User: The target is DNA-directed RNA polymerase subunit Rpo6 from Nitrososphaerota: MEKEKKDLPSTEYKGLTRYEKARIIGGRALQLSLGAFPLVETRPGDTVIDIAKREFEAGVLPVIIRRKRPDGSYVDIPLQELLEKQTA

The starting nanobody, numbered sequentially: QVQLVESGGGLVQPGRSLRLSCAASGYTISSSTMAWYRQAPGKQRELVASIRRRGSTYYADSVKGRFTISRDNGKNTVYLQMNSLKPEDTAVYYCNVPVGGYWGQGTQVTVSS

This is the structural model for those sequences.
């Protein structure tokens, strides 16, 4: 259950789901495996998954999340607006 | 129309400090992640630091412990405090909003003895 006042049923206001997170990291790791340049400093022994996770944690991925509204239309939400639905 | 204007760069000796500023207009910096990148001649642009919407920070290993990202929402400005500067920190530093791909023109930092 989200703590924010936007606890409405619209998916465009929910925080990032675990499914969405996995898809973002996996998709980015694929891009990296195909030669995309890392957005973060790499470390010895990094896999593409390690790099993608670090990019995600840094909040620098320029990803748009598409969510379907109840009326069948779509909303595009920048990843940054869905990150960090947590308390300290 | 979003504008990001970096300032505070310069020529300094190793071991010294600089504070970079990034003044934003047309964009509210508290709504998203803000990032600093740098690019040395002949190298790829690399992430230096980021600060997420709720204040969590990330730092590249090469700067961790020496650099601090912060922001002042009242001034709509992001800062990079750079302490204990080394020659390898020489680069153009860019302010960035990852969402939407907004970039400043950059400010030069040169660390040379």
């Amino acid at each position: 259950m989200e703590k924010e006042k936007k606890d409405l049923p619209s998916t465009e206001y929910k925080g990032l789901t675990r499914y969405e997170k996995a898809r973002i990291i996996g998709g980015r790791a694929l891009q990296l495996s195909l030669g995309a340049f890392p957005l973060v400093e790499t470390r010895p022994g990094d896999t593409v998954i390690d790099i993608a996770k670090r990019e995600f944690e840094a909040g620098v991925l320029p990803v748009i999340i598409r969510r379907k509204r109840p009326d069948g239309s779509y909303v595009d939400i920048p990843l940054q607006e869905l990150l960090e639905k947590q308390t300290a | 129309q979003v504008q990001l204007v970096e300032s505070g760069g310069g020529l300094v000796q190793p071991g010294r400090s600089l504070r970079l500023s990034c003044a934003a207009s047309g964009y509210t910096i508290s709504s998203s992640t803000m990032a600093w990148y740098r690019q040395a001649p002949g190298k790829q642009r690399e992430l230096v630091a980021s600060i997420r919407r709720r204040g969590s920070t990330y730092y590249a290993d090469s700067v961790k412990g020496r650099f601090t990202i912060s922001r002042d929402n009242g001034k709509n400005t992001v800062y990079l405090q750079m302490n204990s500067l080394k020659p390898e920190d020489t680069a153009v530093y860019y302010c960035n909003v990852p969402v939407g791909g907004y970039w400043g023109q950059g400010t030069q930092v040169t660390v040379s003895s």

Reply: All structures and binding changes here are computational predictions, not measurements.

User: The first step is S50→I in CDR2, where serine hydrogen-bonds to the backbone of target A58. What happens to binding?

Reply: Predicted binding gets weaker, with no reliable pose. Isoleucine cannot make that bond and probably crowds the site. The parent sequence stays.

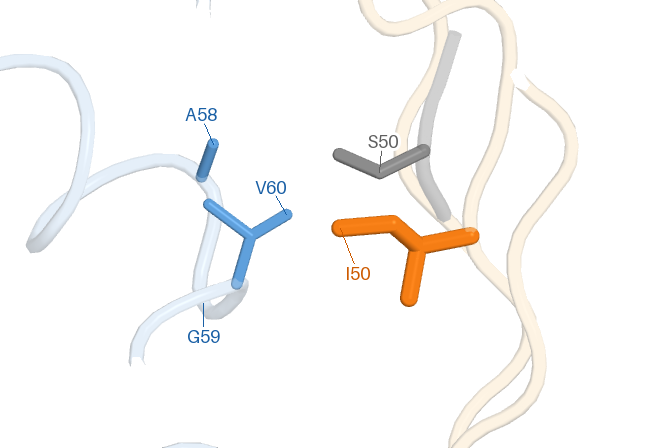
S50→I near target A58, G59 and V60, with the old side chain gray, the new orange and the target blue. Each close-up shows one of several predicted models, with close polar atoms joined by dashes; the discussion ignores those that don't recur across predictions.

User: Take T33→L/R52→N. CDR1's T33 contacts target G59 and Q80; CDR2's R52 bonds to target E57's backbone and touches L83 and E84. Does the binder become less sticky?

Reply: Yes, less sticky in the model. The pose is uncertain, and either mutation could be responsible.

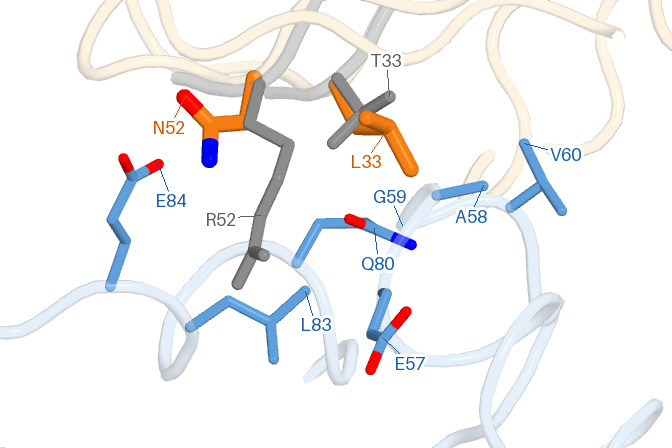
T33→L/R52→N overlaid on the parent pose, near target E57, G59 and E84.

User: Should T33→S/R52→P, replacing those same residues, be considered a gain-of-binding variant?

Reply: No, it loses much predicted binding and has no dependable pose. Proline may distort CDR2, though serine's missing methyl could also matter.

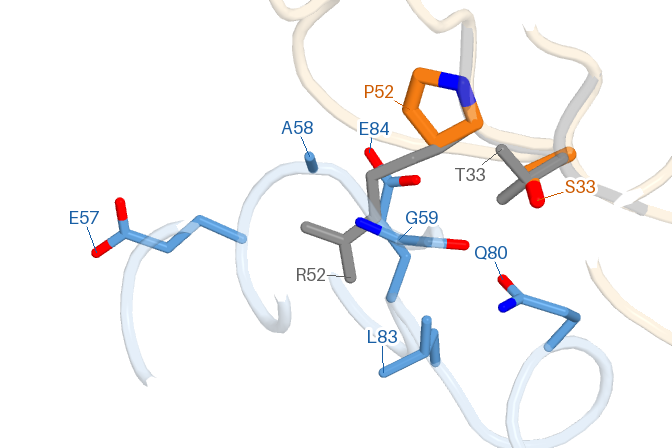
T33→S/R52→P overlaid on the parent pose, near target E57, G59 and Q80.

User: Consider S56→G/Y58→F in CDR2. S56 hydrogen-bonds to target E84, and Y58 rests against target R54 and A58. Help, hindrance or neither?

Reply: Neither, really, by prediction, so the parent sequence stays. Glycine only grazes E84, while phenylalanine keeps the ring contacts. Both hydroxyls seem dispensable here.

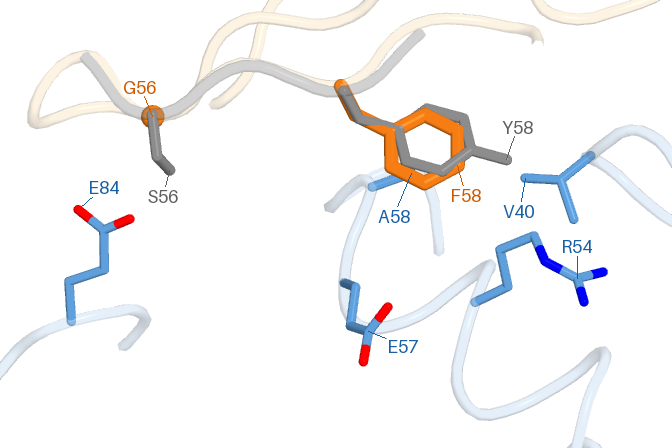
S56→G/Y58→F near target R54, A58 and E84.

User: What happens with R53→I/P98→I? CDR2's R53 sits near the like-charged target K85, and CDR3's P98 touches target V60.

Reply: Predicted binding improves, making this the parent sequence. I53 meets target Q80 and E81, while I98 covers V60, P62 and Q80. Binder Y37 gains a bond to target L39's backbone, though binder V99 leaves P78. Less repulsion and broader nonpolar contact may both contribute.

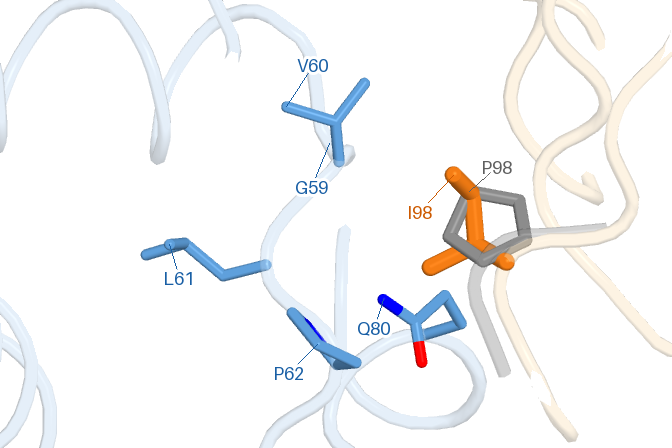
P98→I near target V60, P62 and Q80.

User: Next is Y58→M/I98→L. Y58 now bonds to target E41 besides touching R54 and A58; I98 covers target V60, P62 and Q80. Is the binder less sticky?

Reply: Yes, far less in the model, with no trustworthy pose. Losing the flat ring or changing the branching at 98 could spoil the fit.

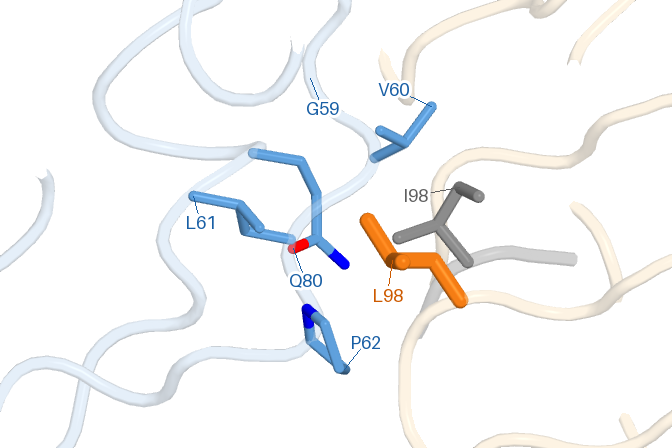
I98→L near target V60, P62 and Q80.

User: S50→M/S56→H replaces the serines bonded to target A58 and E84. Is it a gain-of-binding variant?

Reply: No, predicted binding falls sharply and the pose is unresolved. Bulk at 50 is a plausible cause, but histidine is not tested alone.

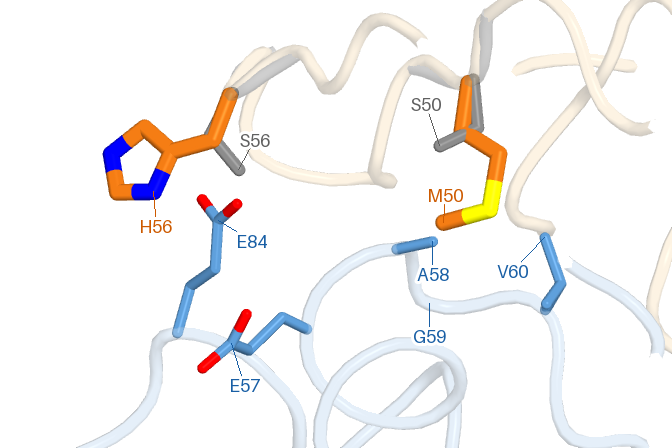
S50→M/S56→H overlaid on the parent pose, near target A58 and E84.

User: What is your verdict on S50→L, again replacing the serine bonded to target A58?

Reply: A major predicted hindrance, without a convincing pose. Like isoleucine, leucine suggests that this spot against the target backbone needs something small that can hydrogen-bond.

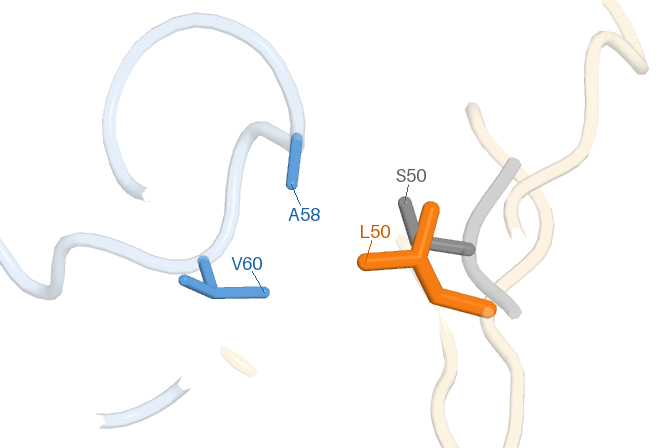
S50→L near target A58 and V60.

User: What happens if we go with S56→R, changing the serine bonded to target E84?

Reply: Computed binding improves, and this becomes the parent sequence. R56 forms a salt bridge with target E57. Binder V99 regains target P78, while binder R52 loses a bond to F56's backbone. A long, positive side chain likely suits this acidic patch.

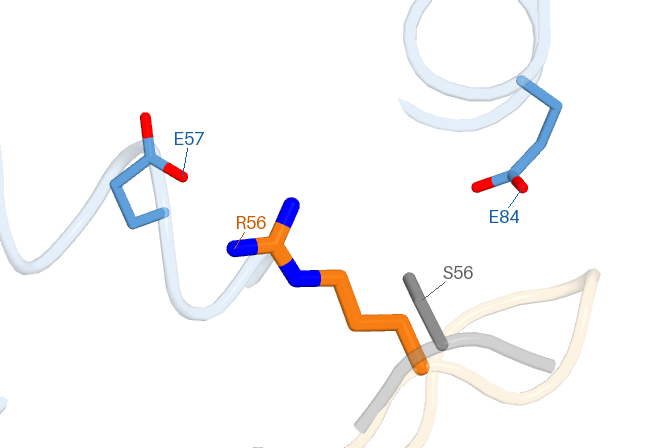
S56→R near target E57 and E84.

User: With I53→V/R54→T, is the binder less sticky? I53 now touches target Q80 and E84, and binder R54 lies against E84.

Reply: Yes, less sticky by prediction. V53 keeps only E84, which T54 scarcely reaches. Binder T33 gains a bond to target Q80, but V99 loses P78. Reduced packing may explain the drop.

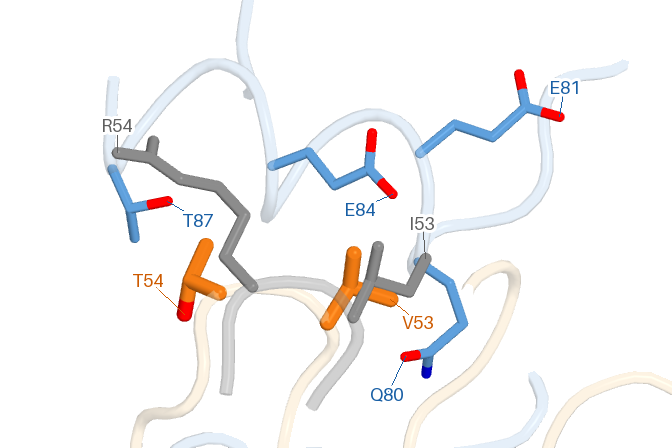
I53→V/R54→T near target Q80, E81 and E84.

User: Is T33→L/R52→S a gain-of-binding variant? T33 now bonds to target G59's backbone; R52 bonds to target E57's backbone, touches G59 and L83, and pairs with E84.

Reply: No, the predicted loss is large, with no credible pose. Leucine cannot supply threonine's hydroxyl bond, and serine may leave a gap at 52.

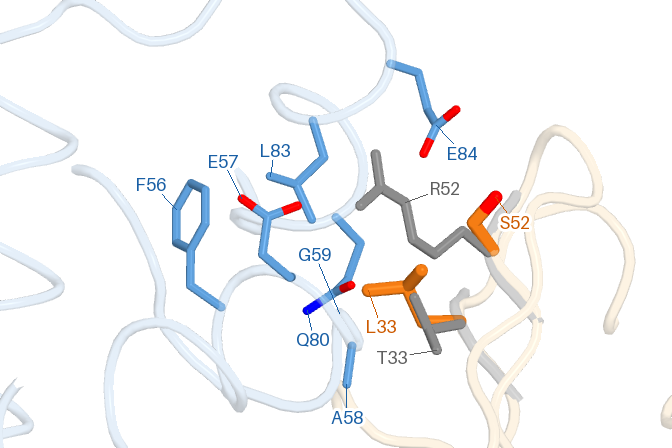
T33→L/R52→S overlaid on the parent pose, near target E57, G59 and E84.

User: How do you judge I53→A/Y58→S? I53 contacts target Q80 and E84, and Y58 contacts target R54 and A58.

Reply: A severe hindrance in the model, leaving the pose uncertain. Shrinking both side chains probably removes too much contact surface.

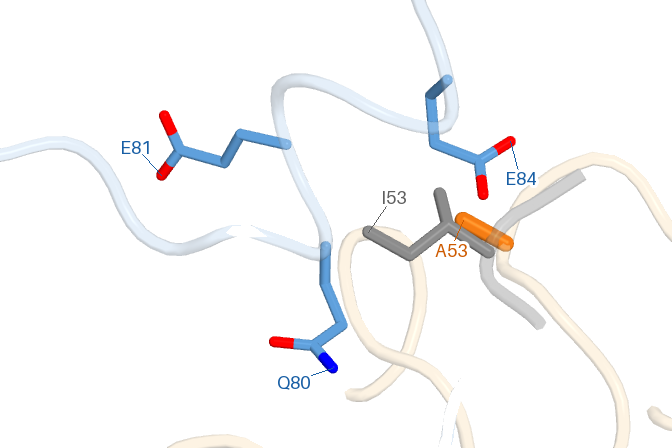
I53→A near target Q80, E81 and E84.

User: What happens with T33→V/Y58→F? T33 bonds to target G59, and Y58 leans on target R54 and A58.

Reply: Predicted binding gets weaker. F58 keeps its contacts and adds target E57, but V33 trades G59 for Q80. The binder's Y37–L39, R52–E84 and I98–P62 contacts with the target also disappear. Since F58 was tolerated earlier, threonine's lost hydroxyl is the likelier cause.

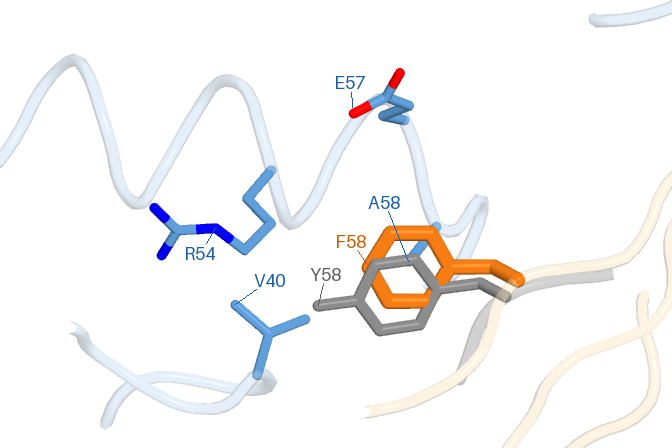
Y58→F near target R54, E57 and A58.

User: T33→H/R54→K changes the binder residues touching target G59 and E84, respectively. Does it become less sticky?

Reply: Yes, the model makes it much less sticky and finds no reliable pose. Lysine preserves the charge, so I suspect histidine's bulk beside G59.

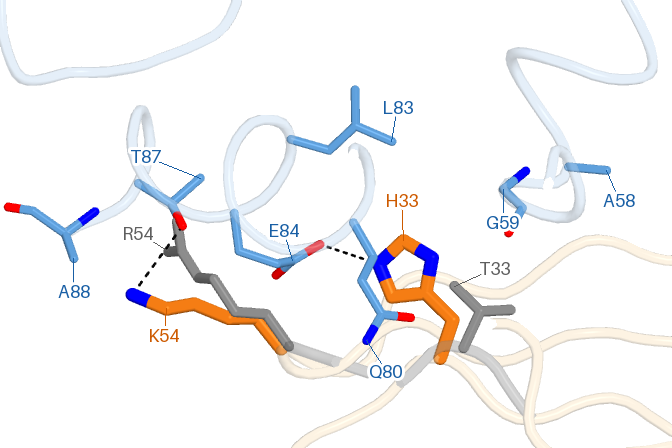
T33→H/R54→K near target G59, Q80 and E84.

User: Does S50→D/I53→L gain binding? S50 bonds to target A58, and I53 touches target Q80 and E84.

Reply: No, it loses predicted binding heavily, and its placement is unclear. Aspartate would be a poor partner for a backbone carbonyl, though leucine may contribute.

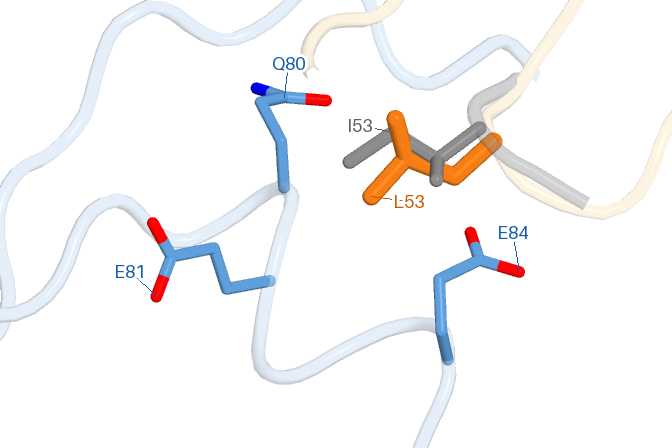
I53→L overlaid on the parent pose, near target Q80, E81 and E84.

User: What is your verdict on R52→L/R54→S? R52 contacts target E57, G59, L83 and E84, while binder R54 touches E84.

Reply: A large predicted help, giving a new parent sequence. L52 rests on target G59, and S54 hydrogen-bonds to E84. Binder R56 adds a bond to E57's backbone and a salt bridge with E84. Removing two arginines may free R56 to serve both glutamates, but neither mutation can be credited alone.

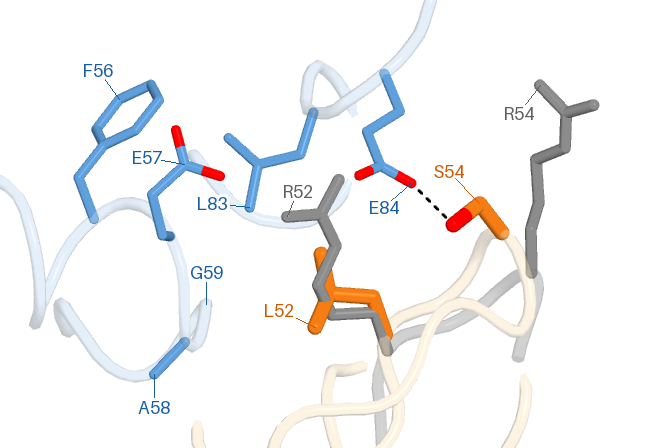
R52→L/R54→S near target E57, G59 and E84.

User: What happens with L52→R/I98→V? L52 touches target G59, and I98 covers target V60, P62 and Q80.

Reply: Modelled binding gets weaker. V98 keeps those partners, and R52 pairs with target E57 and E84. However, binder R56 loses its bonds to E57, and the contacts around target L39 rearrange. The arginines may compete, although the smaller valine could also cost something.

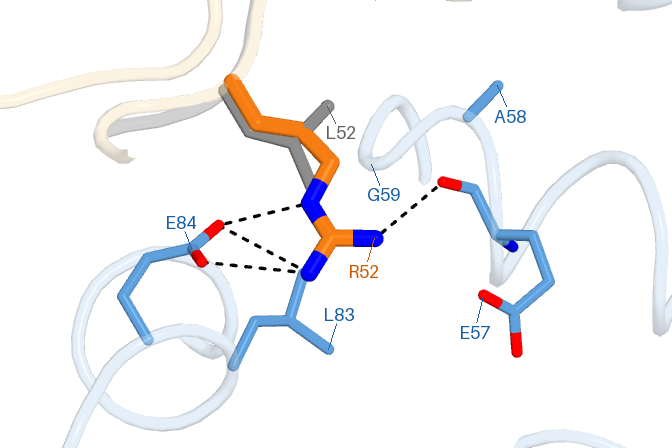
L52→R near target E57, G59 and E84.

User: With S32→N/I98→L, is the binder less sticky? CDR1's S32 grazes target Q80, while I98 meets target V60, P62 and Q80.

Reply: Yes, much less by prediction. N32 hydrogen-bonds to Q80, but L98 swaps Q80 for L61. The binder's T33–G59 packing, Y37–L39 bond and V99–P78 contact with the target are lost. Both L98 variants fare badly, hinting that isoleucine's shape matters.

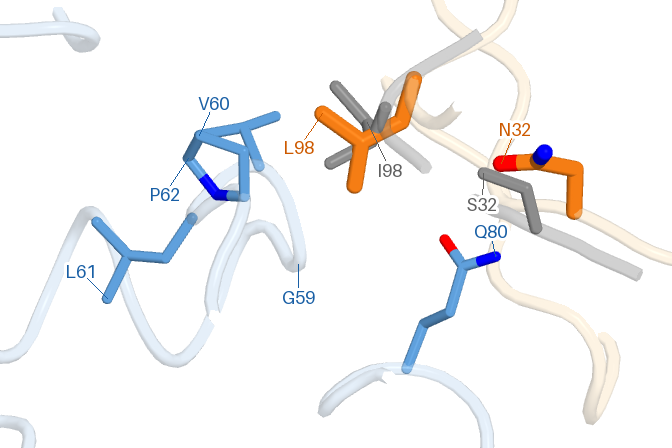
S32→N/I98→L near target V60, L61, P62 and Q80.

User: Which design is best overall?

Reply: The one carrying R52→L/R53→I/R54→S/S56→R/P98→I, with a confidently modelled interface and far better predicted binding than the start: QVQLVESGGGLVQPGRSLRLSCAASGYTISSSTMAWYRQAPGKQRELVASILISGRTYYADSVKGRFTISRDNGKNTVYLQMNSLKPEDTAVYYCNVIVGGYWGQGTQVTVSS

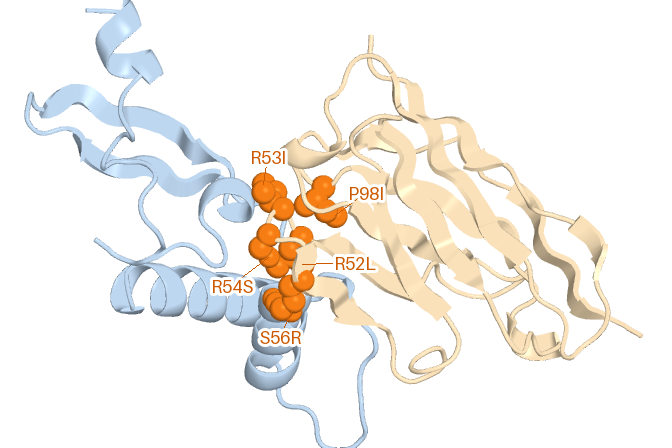
The final complex, with the target pale blue, the binder pale orange and mutated side chains as orange spheres.

User: What does this target want from a binder?

Reply: The predictions favor small hydroxyl side chains, binder T33 and S50, against the target backbone at G59 and A58. For the acidic E57 and E84, they favor one arginine at binder position 56, accompanied by L52 and S54.

Packing comes from binder I53 on target Q80 and E81, I98 on V60, P62 and Q80, V99 on P78, and an aromatic ring at 58 on target R54 and A58. In the framework, binder Y37, Q44, L47 and D61 meet target L39, F37, V40 and R43, respectively.

The predictions disfavor bulk at 50. With less certainty, because the mutations come in pairs, they also disfavor replacing T33, shrinking 53, losing the ring at 58, using leucine at 98 and crowding CDR2 with arginines.